A surface that mixes exposed tryptophans, leucines and prolines with arginine and lysine poses an awkward problem: a binder has to cover the greasy side chains without stranding charges or backbone polar groups away from water. The site here was such a surface, on a bacterial DUF4143 domain-containing protein.

Target sequence: MTAMETLFHLLPSRVGNPLSVSGMARDLQVSPVSVKNWLDLFERFYLTFSIAPWTAKVARAIVKERKVYLFDLPRIKDNGARFENMVALELWRAVTSWNDLGWGEFGLHFIKNKEKQEVDFLLSRDHEPFLLVEAKLAEREPSAPLKKFQQALHVPALQLVEDGDSYRLLSNGDQKIMVSPAWLWLAGLP

Starting minibinder: MIEKLKKLAKKATPKQKKKYNEAIKLFKKYPNADGMIIEPPGGMYQVIFSDEKEGKPKIINVY

Computed backbone of the complex, before any changes:
């Protein structure tokens, strides 16, 4: 099995976390340039897609580790990671559609601060955040990071759950967080 | 909520305006309801609550 094939087979186990190119290169005993080129090839052939962390300065996002997601969900064995990837894919499809229609410059990101607090997804238009999304297998109290980032950004926030059948609208100070079954909310996307 | 929706409707295409007006009718019908608007892009989400029982959530996409 080639190092490139080995990289491809390792990706499902890494879904949900930023991918370390240097770490993968060390594990595969190849150059980081090779790993980067193979990841780019996978993306160009629509085997994977990736998202960068949100930063106010676009140039800083270029040098930061990205999260790599798969189009082929059954390859992901962890239920939480597979659900996060399904949400990522549906959001990616929507963003791609909005960009193709010329409705603006839309982006899909994750957001993480120095304290390692993280929200799974942030959507932007013309480099301005407009939606925070976290994905959970089951309904629970919105996470502390979701509340904190919503307070800082002043945008709508959403918790999508795999198991559930009704919306709820919860307060976060003077803002609201919607908890929704994923299938119900995602059905409204293009 | 209604005032924000009217503002959005003024900027909208005729098709989008129809969708904003649909949302406005719902909030007039259910004055105790609460909701959320996601902007941009053109998707709108609202959740309807009432003192007797929450109605089924309505999702109005404005694309």
């Amino acid at each position: 099995m080639t190092a490139m094939e080995t990289l491809f087979h390792l990706l499902p186990s890494r879904v949900g976390n930023p991918l370390s190119v240097s770490g993968m290169a060390r594990d595969l005993q190849v150059s980081p340039v090779s790993v980067k080129n193979w990841l780019d090839l996978f993306e160009r052939f629509y085997l994977t897609f990736s998202i960068a962390p949100w930063t106010a300065k676009v140039a800083r996002a270029i040098v930061k580790e990205r999260k790599v997601y798969l189009f082929d969900l059954p390859r992901i064995k962890d239920n939480g990671a597979r659900f996060e990837n399904m949400v990522a894919l549906e959001l990616w499809r929507a963003v791609t559609s909005w960009n193709d229609l010329g409705w603006g410059e839309f982006g899909l990101h994750f957001i993480k601060n120095k304290e390692k607090q993280e929200v799974d997804f942030l959507l932007s238009r013309d480099h301005e955040p407009f939606l925070l999304v976290e994905a959970k297998l089951a309904e629970r109290e919105p996470s502390a990071p979701l509340k904190k980032f919503q307070q800082a950004l002043h945008v709508p926030a959403l918790q999508l759950v795999e198991d559930g059948d009704s919306y709820r609208l919860l307060s976060n100070g003077d803002q609201k967080i919607m908890v929704s079954p994923a299938w119900l909310w995602l059905a409204g996307l293009p | 909520m209604i005032e924000k929706l009217k503002k959005l409707a003024k900027k909208a295409t005729p098709k989008q305006k129809k969708k904003y007006n649909e949302a406005i009718k719902l909030f007039k019908k259910y004055p105790n309801a609460d909701g959320m608007i996601i902007e941009p892009p053109g998707g709108m989400y609202q959740v309807i609550f009432s003192d007797e029982k929450e109605g089924k959530p309505k999702i109005i996409n404005v694309y």

All structures and outcomes came from a predictive model, not from measurement. The binder had 63 residues, so every higher number belongs to the target. Initially its first strand laid M36 and I38 around target P156, while D34 formed a salt bridge with target K176. Its other two strands reached target Y167, L169, M178 and W185. Each step was made on the baseline, the best design up to that point.

The first step, Y45V in the second strand, left the design less likely to bind, by the model. Y45 had rested against target W185, and valine probably lacked the reach to replace that ring. The variant could not be placed reliably on the target, so this explanation remained tentative.

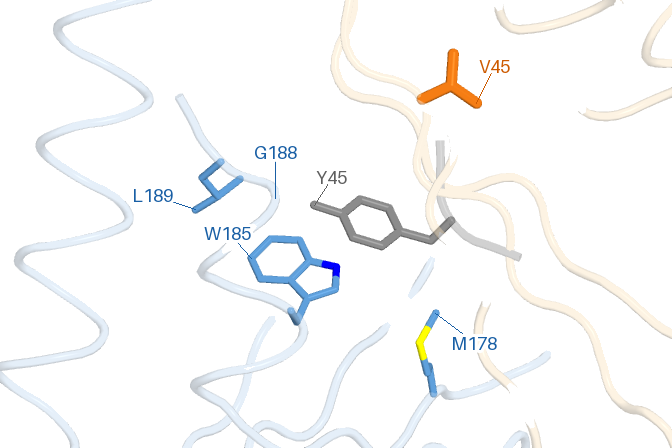
Y45V is overlaid on the earlier pose, with the old side chain gray, the new one orange, and target M178, W185, G188 and L189 blue. In every panel, a dashed line is a polar contact in that particular model; the description keeps to bonds found in a majority of the models.

P40L, in the first strand, was strongly favored by the calculation and became the baseline. Proline had lain against target R125 and F130, whereas leucine reached P190. Binder M44 also met P190, P41 settled on target W103, and E39 formed a salt bridge with R125. A few contacts were lost, including that of I38 with target F130. Replacing the constrained proline seems to have let this whole segment fit the hydrophobic surface better.

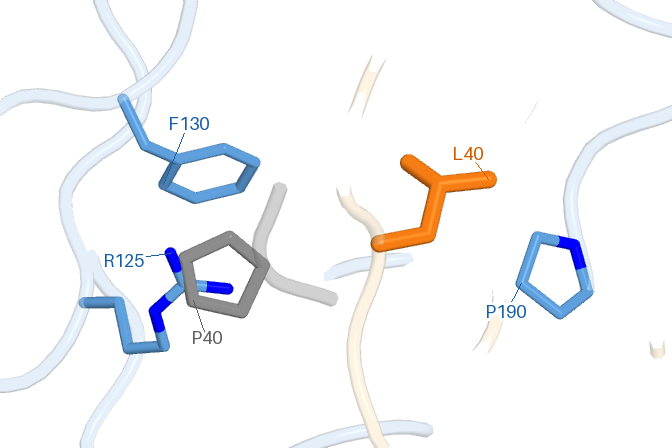
P40L is shown with target R125, F130 and P190.

The calculation disfavored F49L in the second strand. In the new baseline, F49 made a backbone hydrogen bond to target Y167, but leucine kept no lasting contact. Since leucine offers the same backbone groups, the ring may have helped hold the strand in position.

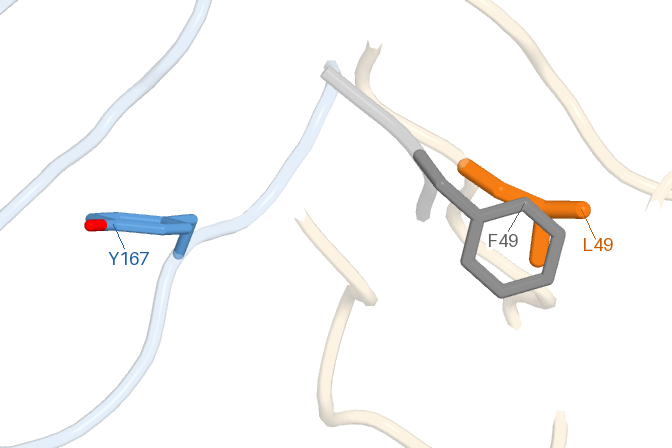
F49L is shown beside target Y167.

K56V, in the third strand, made no appreciable difference to predicted binding and was not kept. Neither lysine nor valine had a persistent contact with the target, which fitted the indifference to charge and shape.

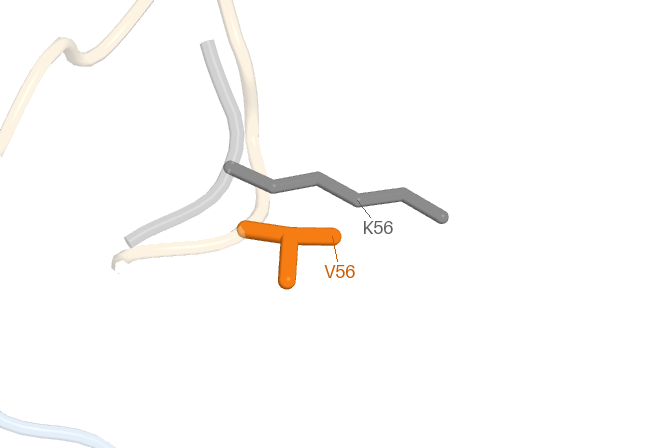
K56V is shown with no target residue near enough to draw.

Together, Q46W and I59W made the design far less likely to bind, by the model. In the second strand, Q46 lost its hydrogen bond to target W185, and tryptophan found no substitute partner. In the third, W59 stayed on target Y167 but exchanged M178 for L184. The F49 backbone bond and E39 salt bridge also disappeared. Two bulky rings may have displaced the sheet, though neither could be blamed individually.

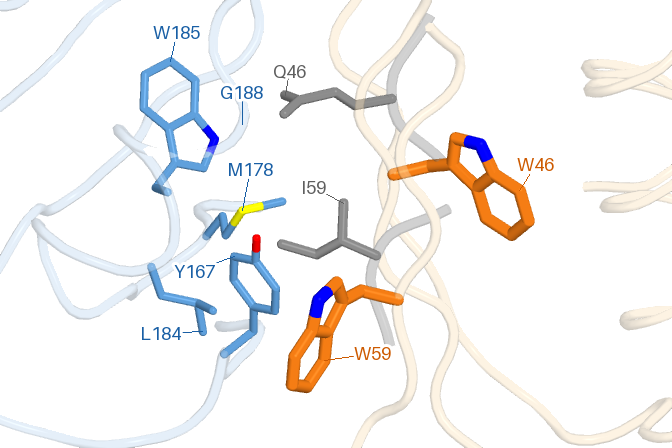
Q46W and I59W are shown with target Y167, M178, L184 and W185.

D34L, in the first strand, was disfavored by the calculation. Leucine preserved the contact with target L169 but could not form the salt bridge to K176, and the more distant pairing of E39 with target R125 went too. A carboxylate apparently suited this spot beside a lysine better than extra hydrocarbon did.

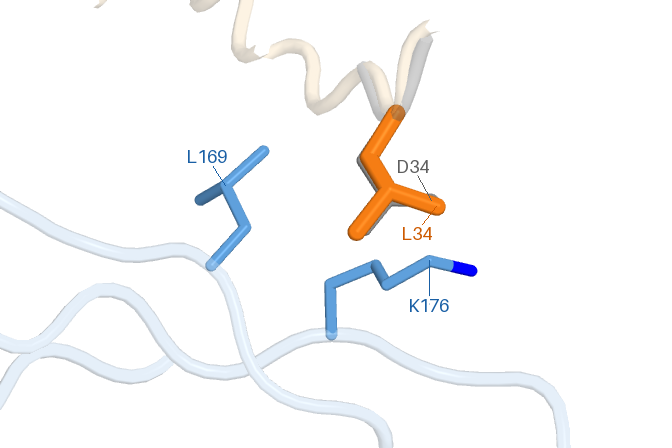
D34L is shown beside target L169 and K176.

The next step combined M44L and I48D in the second strand, and the calculation heavily disfavored it. M44 had covered target W103 and P190, while I48 sat among Y167, L169 and M178. The variant had no dependable bound arrangement. Burying a charge in place of I48 was the more obvious chemical liability, but the mutations were not tested separately.

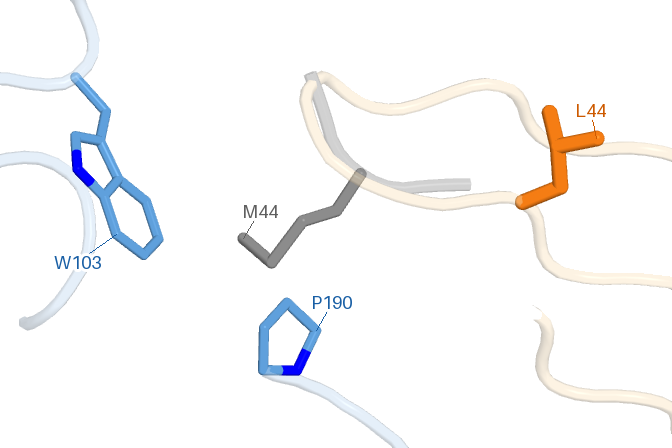
M44L is overlaid on the earlier pose beside target W103 and P190.

With G35V in the first strand, binding became less likely, by the model. Both residues only grazed target L169 and K176, so the local contacts offered little explanation. Elsewhere, binder Y63 lost its hydrogen bond to the backbone of target G188, perhaps because the added side chain shifted the sheet.

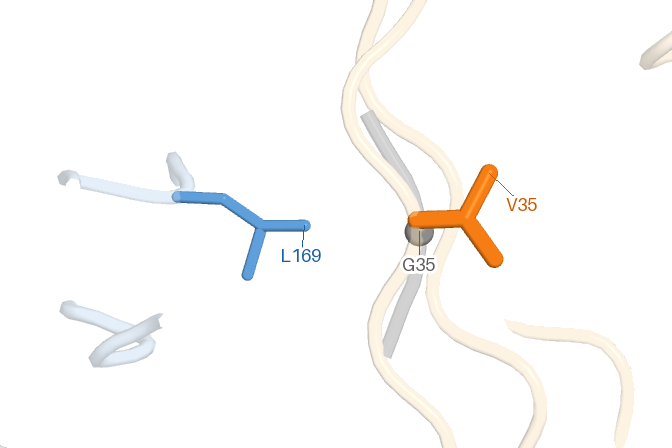
G35V is shown near target L169.

G42P and G55N, introduced together, were favored by the calculation, and both joined P40L in the baseline. In the loop after the first strand, glycine had only brushed target W103, whereas proline lay against R125. Binder L40 gained a backbone hydrogen bond to R125, and P41 reached target P190. Position 55, in the third strand, had no stable contact before or after. A stiffer loop was a plausible cause, although a contribution from N55 could not be excluded.

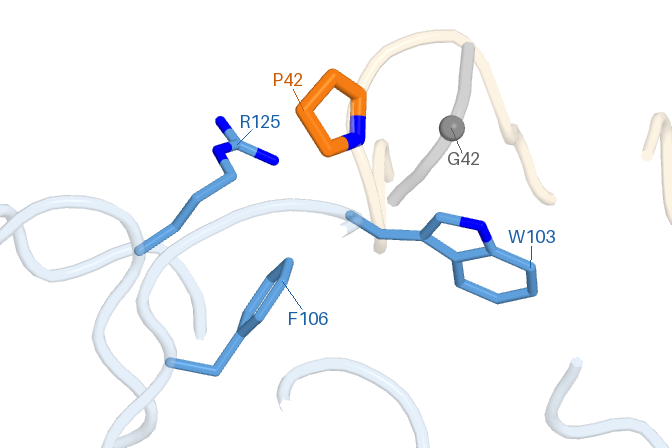
G42P is shown with target W103, F106 and R125.

P57Q, in the third strand, made the design more likely to bind, by the model, and was carried forward. Glutamine retained proline's contact with target Y167, extended it to S166 and hydrogen-bonded to the Y167 backbone. Binder M36 also reached target M178. The gain could have come from the new bond or from relieving the strand of a proline, which lacks a backbone NH and fits sheets poorly.

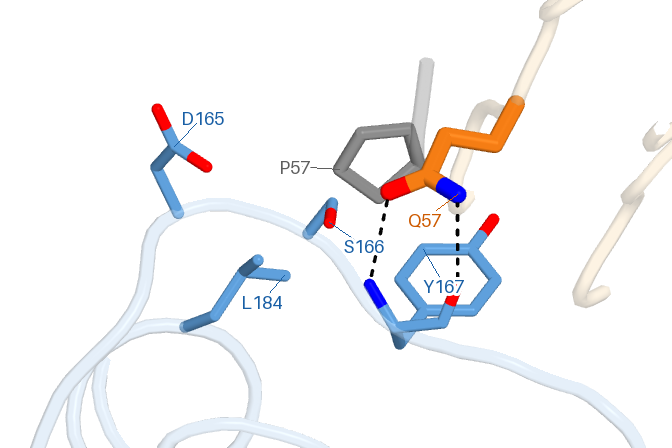
P57Q is shown with target D165, S166, Y167 and L184.

The calculation was indifferent to Q46N, so glutamine stayed. The shorter amide kept the hydrogen bond to target W185 while giving up the packing against it, suggesting that this packing added little.

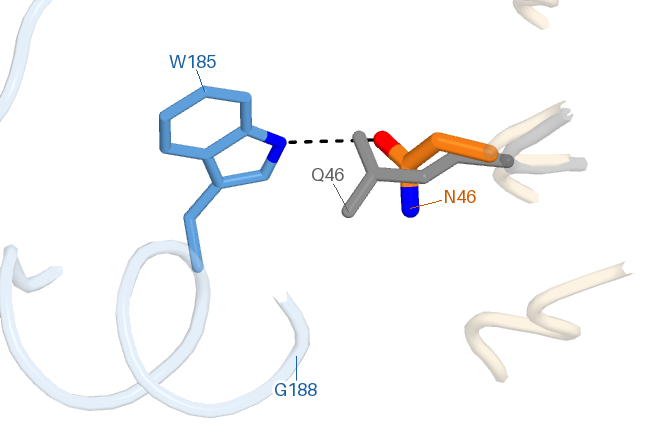
Q46N is shown beside target W185 and G188.

E52H, in the loop between the second and third strands, left the design about as likely to bind, by the model, and was not adopted. A salt bridge with target R168 gave way to a glancing contact. Such ion pairs often yield little when water competes for both charges, as it may have here.

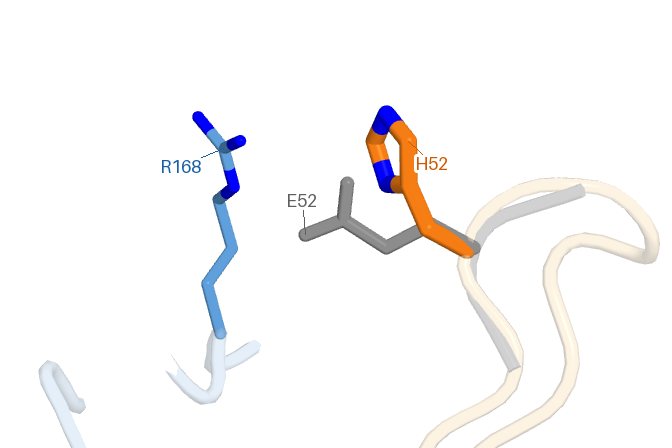
E52H is shown beside target R168.

Pairing F49E with Q57M was strongly disfavored by the calculation. Both positions lost their hydrogen bonds to target Y167: glutamate hardly reached it, although methionine still lay against it and S166. The backbone bond from binder E39 to target R125 also went. The earlier F49L result made position 49 a reasonable suspect, without clearing Q57M.

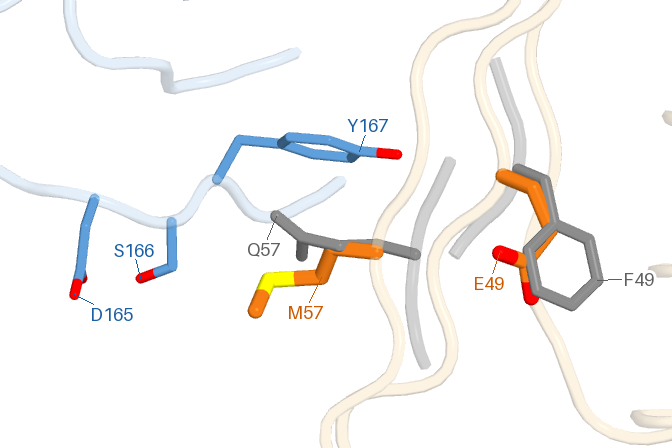
F49E and Q57M are shown with target D165, S166 and Y167.

Shortening the loop's acid with E52D had little effect on predicted binding, and the baseline stood. Aspartate lost the salt bridge to target R168 and made no other regular contact, again suggesting that the bridge was dispensable.

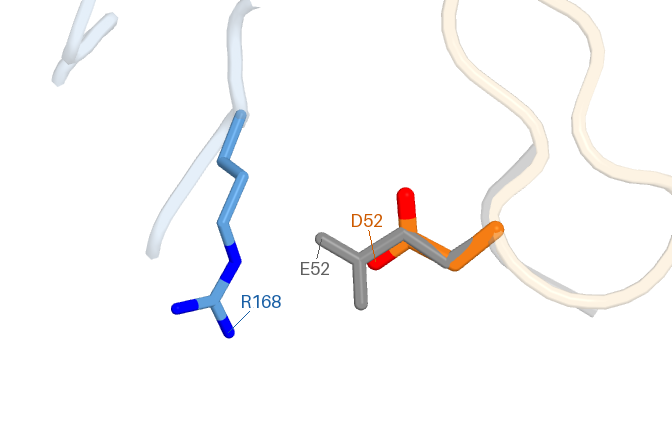
E52D is shown beside target R168.

Q57Y was neither favored nor disfavored by the calculation, and glutamine was retained. Tyrosine leaned on target Y167 without the S166 contact or the hydrogen bond. That argued against the bond as the sole reason for the P57Q gain. Removing proline may have mattered more, or the aromatic ring may have compensated.

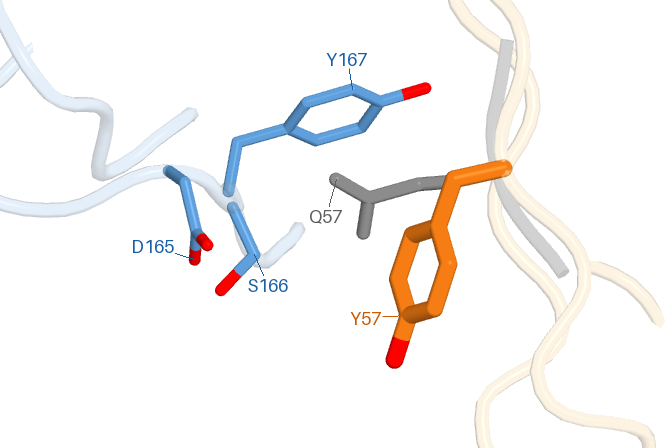
Q57Y is shown with target D165, S166 and Y167.

S50Y, in the second strand, came out level with the baseline in the calculation and was set aside. Serine had touched target L169, and tyrosine spread across Y167 and R168 as well, while the E52 salt bridge was lost. Covering more of this surface brought no net predicted benefit.

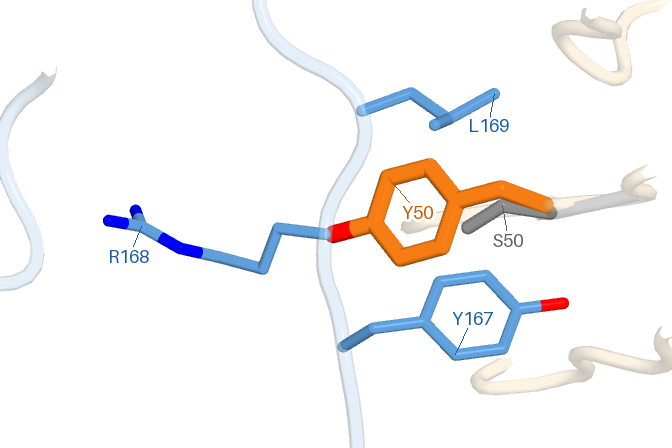
S50Y is shown with target Y167, R168 and L169.

I38Y with E39L, both in the first strand, made binding far less likely, by the model. Tyrosine kept target P156 and gained a hydrogen bond to W185 but left L131. Leucine touched target R125 without the former backbone bond, and binder L40 came off target W98. The larger ring may have pushed the strand out of place, though the two effects could not be separated.

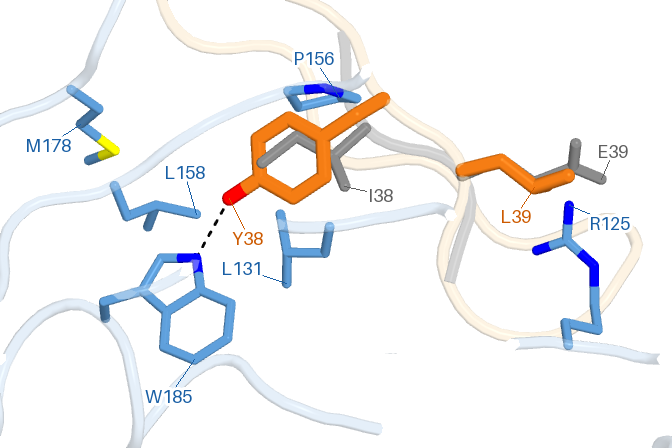
I38Y and E39L are shown with target R125, L131, P156 and W185.

E39Q alone left predicted binding essentially unchanged and was not kept. Glutamine preserved the backbone hydrogen bond to target R125 and also rested against that residue, so a negative charge appeared unnecessary here.

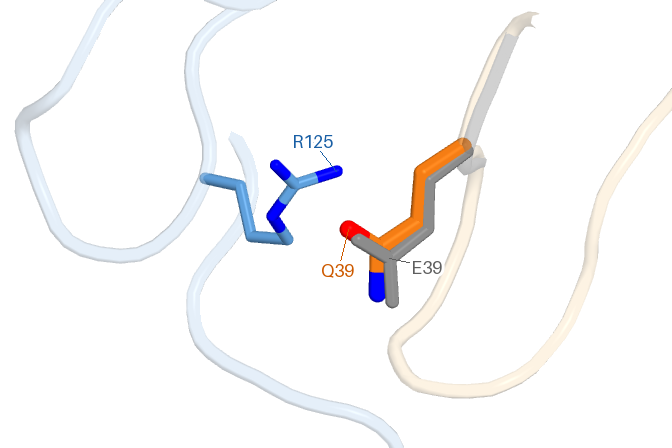
E39Q is shown beside target R125.

The best design therefore carried P40L, G42P, G55N and P57Q. By the model, it was far more likely to bind than the starting design, and its interface was predicted with confidence.

Final sequence: MIEKLKKLAKKATPKQKKKYNEAIKLFKKYPNADGMIIELPPGMYQVIFSDEKENKQKIINVY

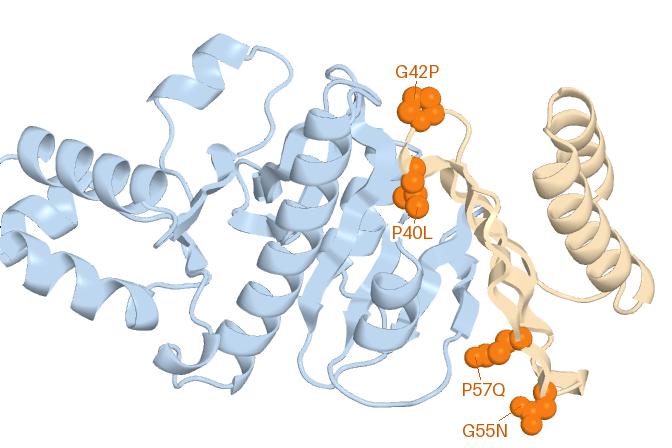
The final complex is shown with the target pale blue, the binder pale orange and the mutated side chains as orange spheres.

The predictions favored a binder that covered the target's hydrophobic patches and secured its strands with backbone hydrogen bonds. Leucine at binder position 40 gave the largest single gain and, with P41 and M44, covered target W98, W103, F106 and P190. Proline at 42 was favored in company with N55. Binder M36 and I38 supplied nonpolar contacts around target P156, as I48 did among Y167, L169 and M178. Backbone bonds tied positions 39 and 40 to target R125, and 49 and 58 to Y167.

Around these contacts, the calculation preferred aspartate at 34 beside target K176, glycine at 35 and phenylalanine at 49. It accepted either amide at 46 against W185, and glutamine or tyrosine in place of proline at 57. Positions 50, 52 and 56 tolerated the changes tried, and 39 did not need its charge. The single changes to avoid were leucine at 34 or 49, valine at 35 and, at least in the starting design, valine at 45. Less certainly, because the evidence came from paired mutations, the predictions also argued against acids at 48 or 49 and bulky aromatic rings at 38, 46 or 59.